Biochemist: The target is the RsbT co-antagonist protein RsbRD N-terminal domain-containing protein from Listeriaceae.

Target sequence: MSSVMRFLSDHTEEAVDYWISTYYVTSEEYQARKYTPGYIDAHRKETITLLKLALLNEESIPTNAKSMGEDRYDMQTSFKDALTSHMSFYRAMNEFLIIHYTKRTFFCVEEEFLDALLKLRKYEAASMEQLIAGYTMQEGLEAPTA

Starting minibinder: MSENEKQVEEALEELREFLDELREEIRERGVPDKIALVALGVNEVENIAKDYPNPDVARALMEELDAFLEEVRSA

Structural biologist: Every structure and outcome we discuss is a computed prediction, not a measurement.

Biochemist: In the first round, does R59->E make a stronger or a weaker binder than our reference, the starting design?

Structural biologist: A weaker one, by prediction. R59, on the binder's third helix, forms a salt bridge with target E129. Glutamate loses that pairing and only grazes target M128. A negative charge probably suits this acidic spot poorly.

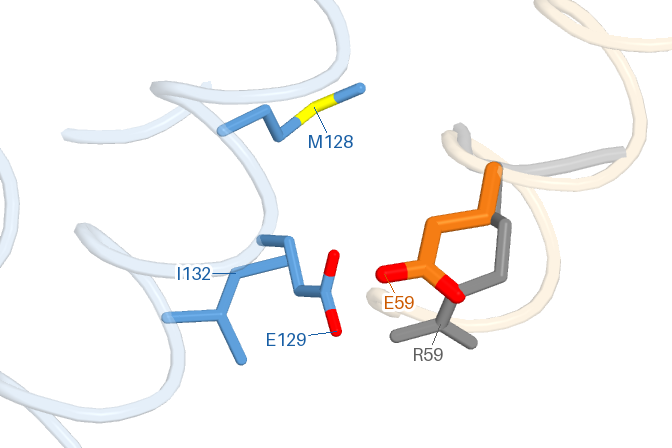
R59->E, with the old side chain in gray, the new one in orange, and target M128, E129 and I132 in blue. These views use one predicted model apiece and draw its polar contacts as dashes; only those that persist from model to model count as bonds in the text.

Biochemist: Is the variant with K34->F and V38->E predicted to be the better binder?

Structural biologist: No, far worse. In the reference, these second-helix residues rest against target L114 and L117, respectively. The variant cannot be placed reliably. Putting a charge against leucine may be costly, but I can't separate the two mutations.

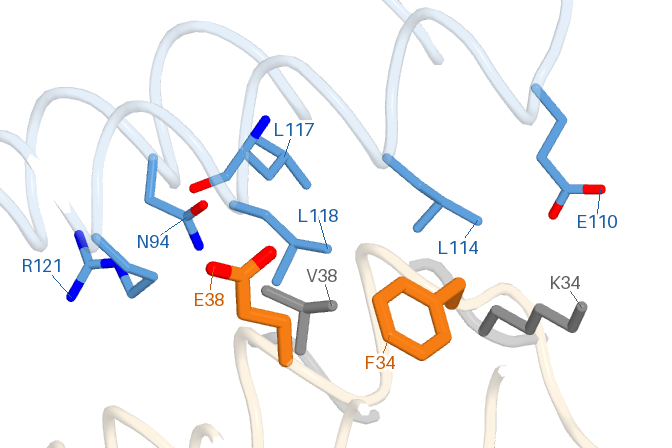
V38->E and K34->F laid onto the reference pose, with target L114, L117 and L118.

Biochemist: Do K34->H, L69->V and R73->Y together weaken or strengthen the association?

Structural biologist: They weaken it greatly in the model. Binder K34 touched target L114, while histidine just brushes L118. On the third helix, binder L69 lay against target L118 and R121, and binder R73 paired with target E111 and D115. Neither replacement holds a contact and the binder shifts, suggesting that this end of the helix is an anchor.

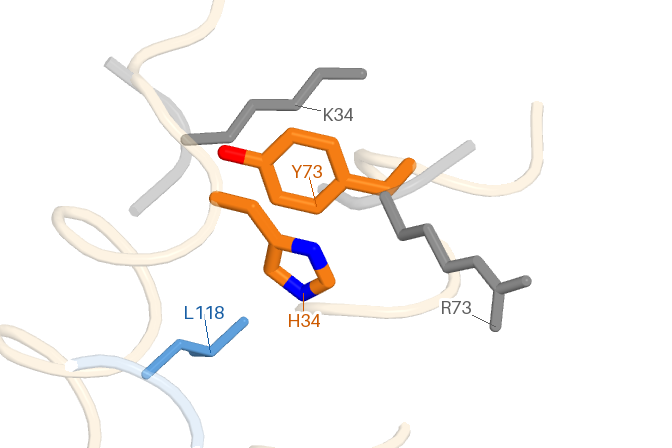
R73->Y and K34->H near target L118, with the old binder laid onto the new pose.

Biochemist: How do R59->H and R73->G change affinity?

Structural biologist: They are predicted to lower it sharply, leaving no dependable binding arrangement. The arginines that paired with target E129, E111 and D115 are gone, so the third helix presumably loses charge attraction at both ends.

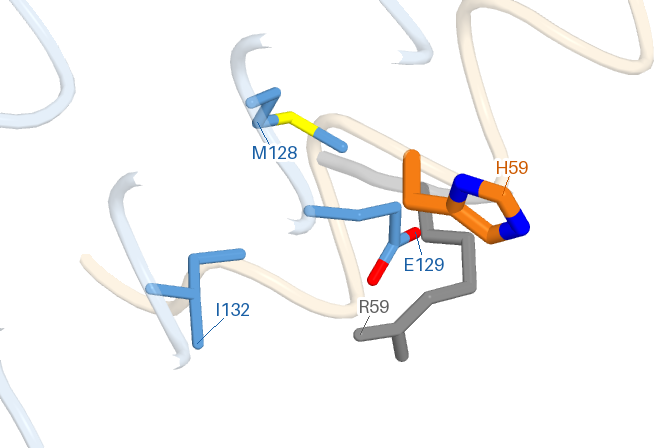
R59->H laid onto the reference pose, with target M128, E129 and I132.

Biochemist: Tell me whether A49->I with L65->F hurts or helps binding.

Structural biologist: It hurts predicted binding. On the binder's second helix, I49 meets target M87 as alanine did. On the third, F65 leans on target R121, which leucine hardly reached. These contacts don't explain the decline.

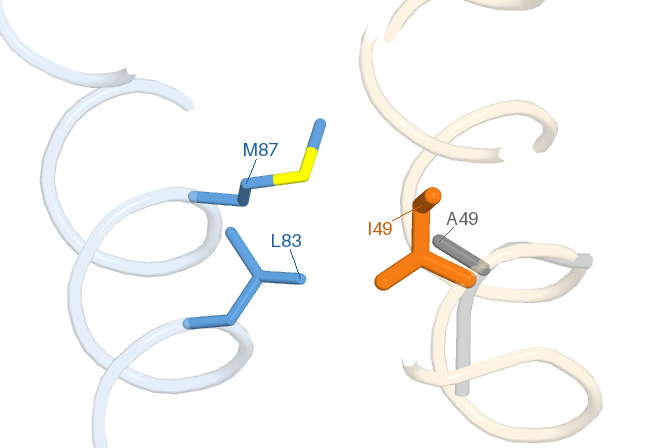
A49->I beside target L83 and M87.

Biochemist: Could E46->R, N54->D and A58->V weaken the interaction?

Structural biologist: Yes, a large loss is predicted, and the pose becomes uncertain. Binder E46, on the second helix, had a salt bridge to target R91 and a hydrogen bond to the backbone of target S88. The binder's loop residue N54 skimmed target L83, and its A58 touched target M128. The new arginine might repel target R91, though any of the mutations could contribute.

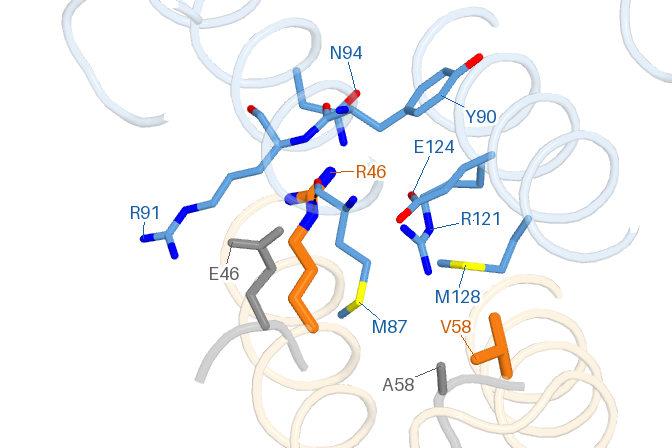
E46->R and A58->V with target M87, R91 and M128.

Biochemist: Which describes E46->D with K50->L, a stronger binder than the reference or a weaker one?

Structural biologist: A weaker one, as modelled. Binder D46 trades target S88 and R91 for M87 and lies near target E124, where like charges may repel. Binder L50 keeps lysine's contact with target T84 and removes a positive charge near R91, without making the pair favorable.

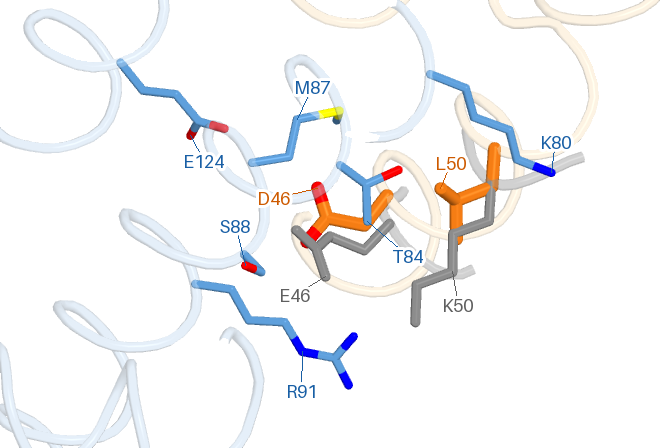
E46->D and K50->L with target T84, M87, R91 and E124.

Biochemist: Is V42->I with E46->I predicted to bind better?

Structural biologist: No, worse. On the second helix, binder I42 reaches target N94 and R121 as well as valine's partner, R91. Binder I46 lies against target M87 and R91 without glutamate's polar bonds. Two bulky, branched side chains may fit poorly here despite touching more of the target.

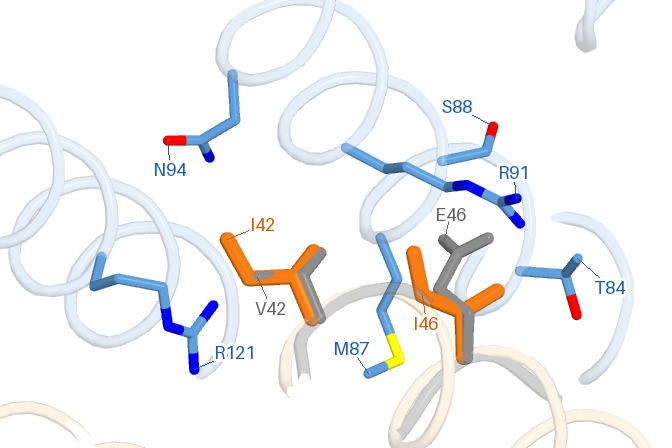
E46->I and V42->I with target M87, R91, N94 and R121.

Biochemist: Do E21->A, P55->E and A58->V weaken or strengthen the association?

Structural biologist: They weaken the predicted association. Binder position 21, on the first helix, has no lasting contact either way, and V58 still meets target M128. Binder E55 keeps proline's contact with target I132 but loses F79. The salt bridge from binder R59 to target E129 also disappears, which may contribute.

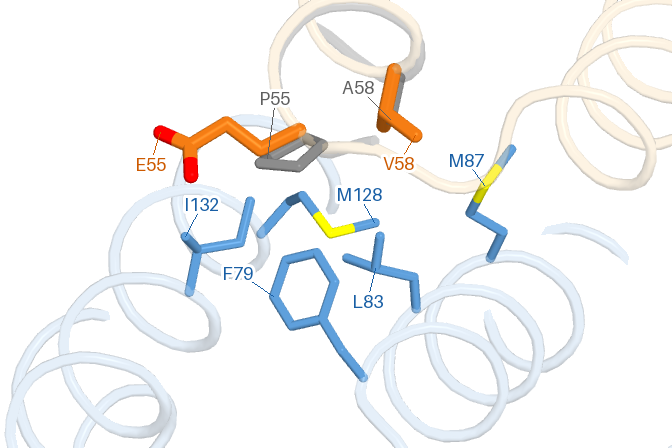
A58->V and P55->E with target F79, M128 and I132.

Biochemist: What do A49->I, M62->D and R73->A do to affinity?

Structural biologist: Expected affinity falls steeply, and no trustworthy pose emerges. Binder A49 touched target M87, while M62, midway along the third helix, lay across target E124, A125 and M128. Aspartate could repel target E124, and losing binder R73 removes its salt bridges. Both are plausible causes.

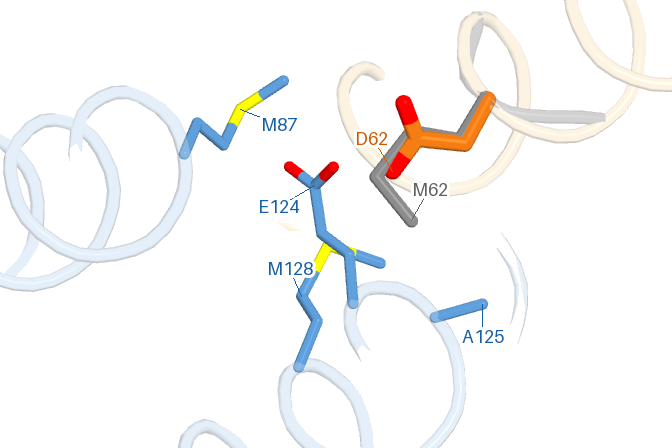
M62->D laid onto the reference pose, with target E124, A125 and M128.

Biochemist: Does E46->G alone hurt or help?

Structural biologist: It helps predicted binding and becomes the reference. Glycine gives up glutamate's bonds to target S88 and R91, scarcely touching the latter, while binder N47 gains a hydrogen bond to that arginine. The salt bridge is therefore dispensable; removing the side chain may let its neighbors settle better.

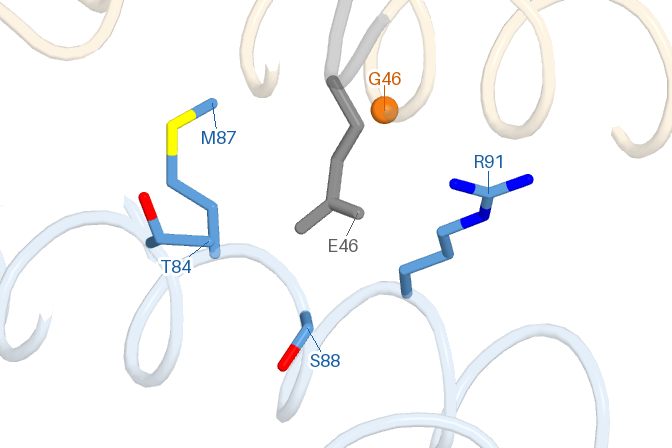
E46->G with target M87, S88 and R91.

Biochemist: Could adding P55->I weaken the interaction?

Structural biologist: Unlikely; it is predicted to stay similar, so the reference keeps proline. At the start of the third helix, proline touches target F79 and I132, whereas isoleucine touches M128 and I132. That looks like an even exchange of hydrophobic contacts.

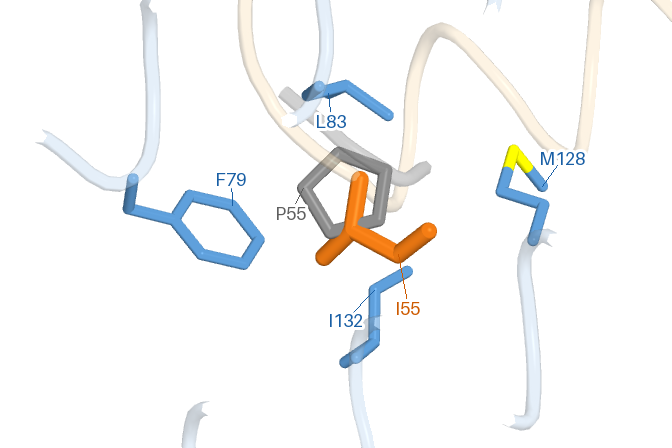
P55->I with target F79, M128 and I132.

Biochemist: Do V42->I, G46->I and P53->D give a stronger or a weaker binder?

Structural biologist: A much weaker one, by prediction. Binder I42 adds target R121, I46 presses on target M87 and R91, and loop residue D53 retains target K80. However, binder N47, A58 and L69 lose their respective contacts with target R91, M87 and R121. Refilling the space beside glycine may disturb the wider fit.

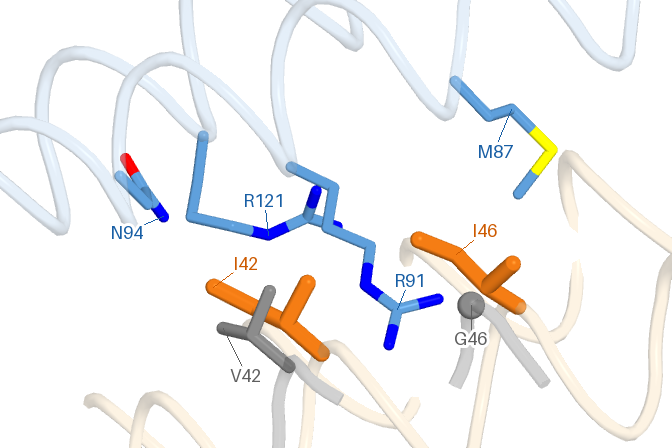
V42->I and G46->I with target M87, R91, N94 and R121.

Biochemist: Is V42->S with K50->A predicted to be better?

Structural biologist: No, worse. Binder V42 sits against target R91 and N94, while serine only grazes N94. Binder position 50 has no stable contact before or after. In this pose, serine seems to surrender packing without gaining a hydrogen bond, although its effect isn't isolated.

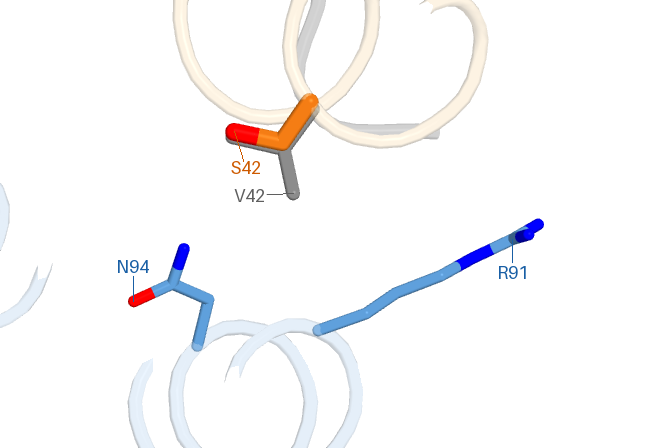
V42->S beside target R91 and N94.

Biochemist: Does N43->Y with P55->I weaken or strengthen the association?

Structural biologist: It weakens it in the model. On the second helix, binder N43 hydrogen-bonds to target R91, whereas tyrosine merely rests against it. Binder I55 keeps target I132 but loses F79. Since P55->I alone makes little difference, the tyrosine is the likelier cause.

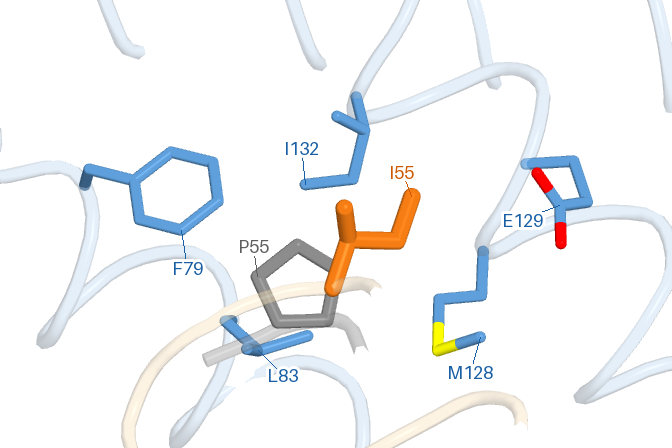
P55->I with target F79, M128 and I132.

Biochemist: How do N54->S, M62->L and E70->F change affinity?

Structural biologist: They raise predicted affinity, and all three join the reference. Binder L62 keeps methionine's contacts with target E124, A125 and M128 and adds M87. Binder S54 and F70, like their predecessors, only skim target L83 and L118. Target R121 gains binder V42 but loses binder L65 and its salt bridge with D66. Leucine's hydrophobic fit may explain the gain, but the credit belongs to the set.

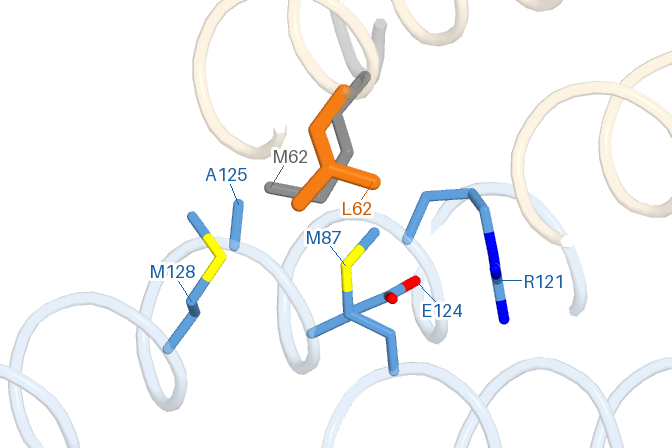
M62->L with target M87, E124, A125 and M128.

Biochemist: Tell me whether V42->S with L62->N hurts or helps.

Structural biologist: It helps, by prediction, and this becomes the reference. Binder S42 replaces valine's packing against target R91, N94 and R121 with hydrogen bonds to R121 and E124. Binder N62 keeps only target A125 of leucine's partners, but also hydrogen-bonds to R121.

The binder shifts, bringing its I35, V38 and V45 onto target L117, R121 and M128, while I35 and V38 give up some earlier contacts. Unlike in its previous round, serine now has polar partners, which may be why it fares differently.

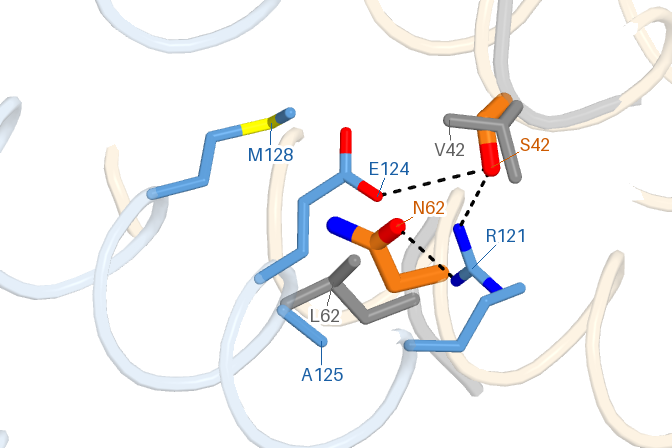
L62->N and V42->S with target R121, E124 and A125, the old binder laid onto the new pose.

Biochemist: Could I35->E, G46->I and A49->I weaken the interaction?

Structural biologist: Yes, the predicted weakening is large. Binder I35, on the second helix, nestles among target I98, F113 and L117. Glutamate retains only F113 and approaches target E110, probably a poor setting for an acid. Binder I46 and I49 make firmer contact with target M87 and L83, but the pose moves. Binder S42, V45 and K50 lose target E124, M128 and L83, respectively.

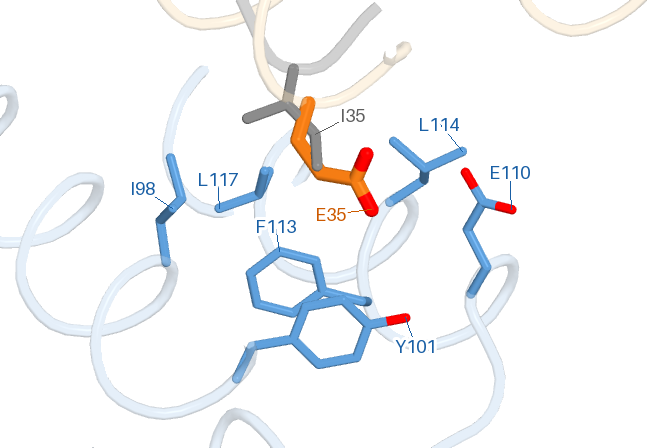
I35->E with target I98, E110, F113 and L117.

Biochemist: Do P53->Y and R73->Y make a stronger or a weaker binder?

Structural biologist: A far weaker one, as computed. Binder P53 touched target F79; tyrosine also reaches Y135 and T136 and hydrogen-bonds to E139. But binder Y73 loses arginine's salt bridges to target E111 and D115 and its packing against L114 and L118, and binder L69 releases target L118. The added loop contacts apparently cannot replace that anchor.

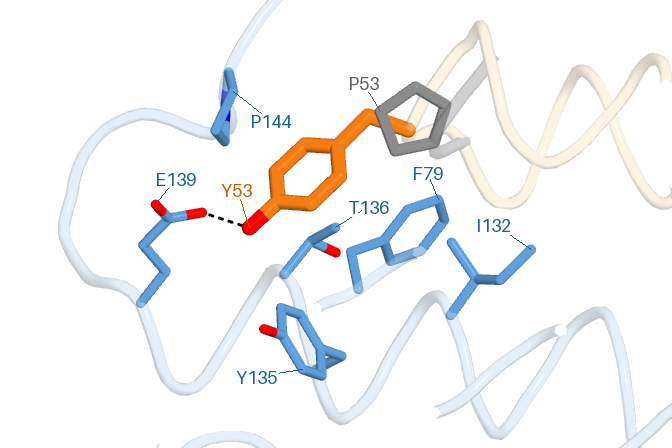
P53->Y with target F79, Y135, T136 and E139.

Biochemist: Which design is best overall?

Structural biologist: The one carrying V42->S, E46->G, N54->S, M62->N and E70->F. It is predicted to bind far better than the start, with a confidently modelled interface.

Its sequence: MSENEKQVEEALEELREFLDELREEIRERGVPDKIALVALGSNEVGNIAKDYPSPDVARALNEELDAFLFEVRSA

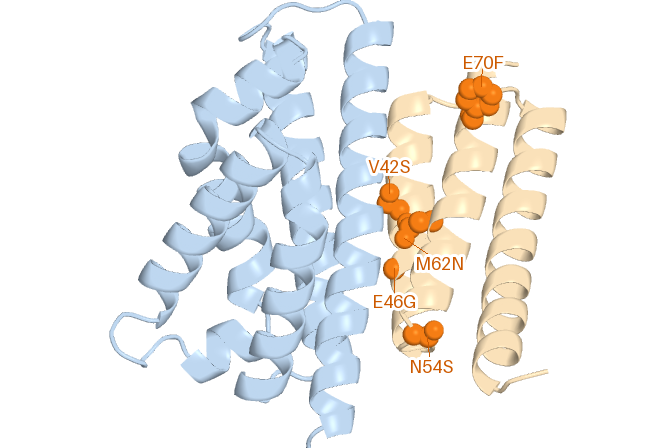
The final complex, with the target in pale blue, the binder in pale orange, and side chains that differ from the start as orange spheres.

Biochemist: What does this target want from a binder?

Structural biologist: The predictions favor arginines at both ends of the binder's third helix, R59 facing target E129 and R73 facing target E111 and D115. Every variant lacking R73 fares far worse, though each carries other mutations too. They also favor hydrophobic side chains at binder 35, 38 and 69, with I35 against target I98, F113 and L117, V38 against target R121, and L69 against target L118.

In the middle, they favor glycine at binder 46 and the small polar pair S42 and N62, which both hydrogen-bond to target R121, with serine also reaching target E124. That pair is supported only in combination.

They argue against acids at binder 59 and, less directly, at 35, 38 and 62, and against bulk at 43, 46 and 49. Larger side chains often touch more of this target without improving predicted binding, so the models favor preserving the charged anchors and leaving room at the center.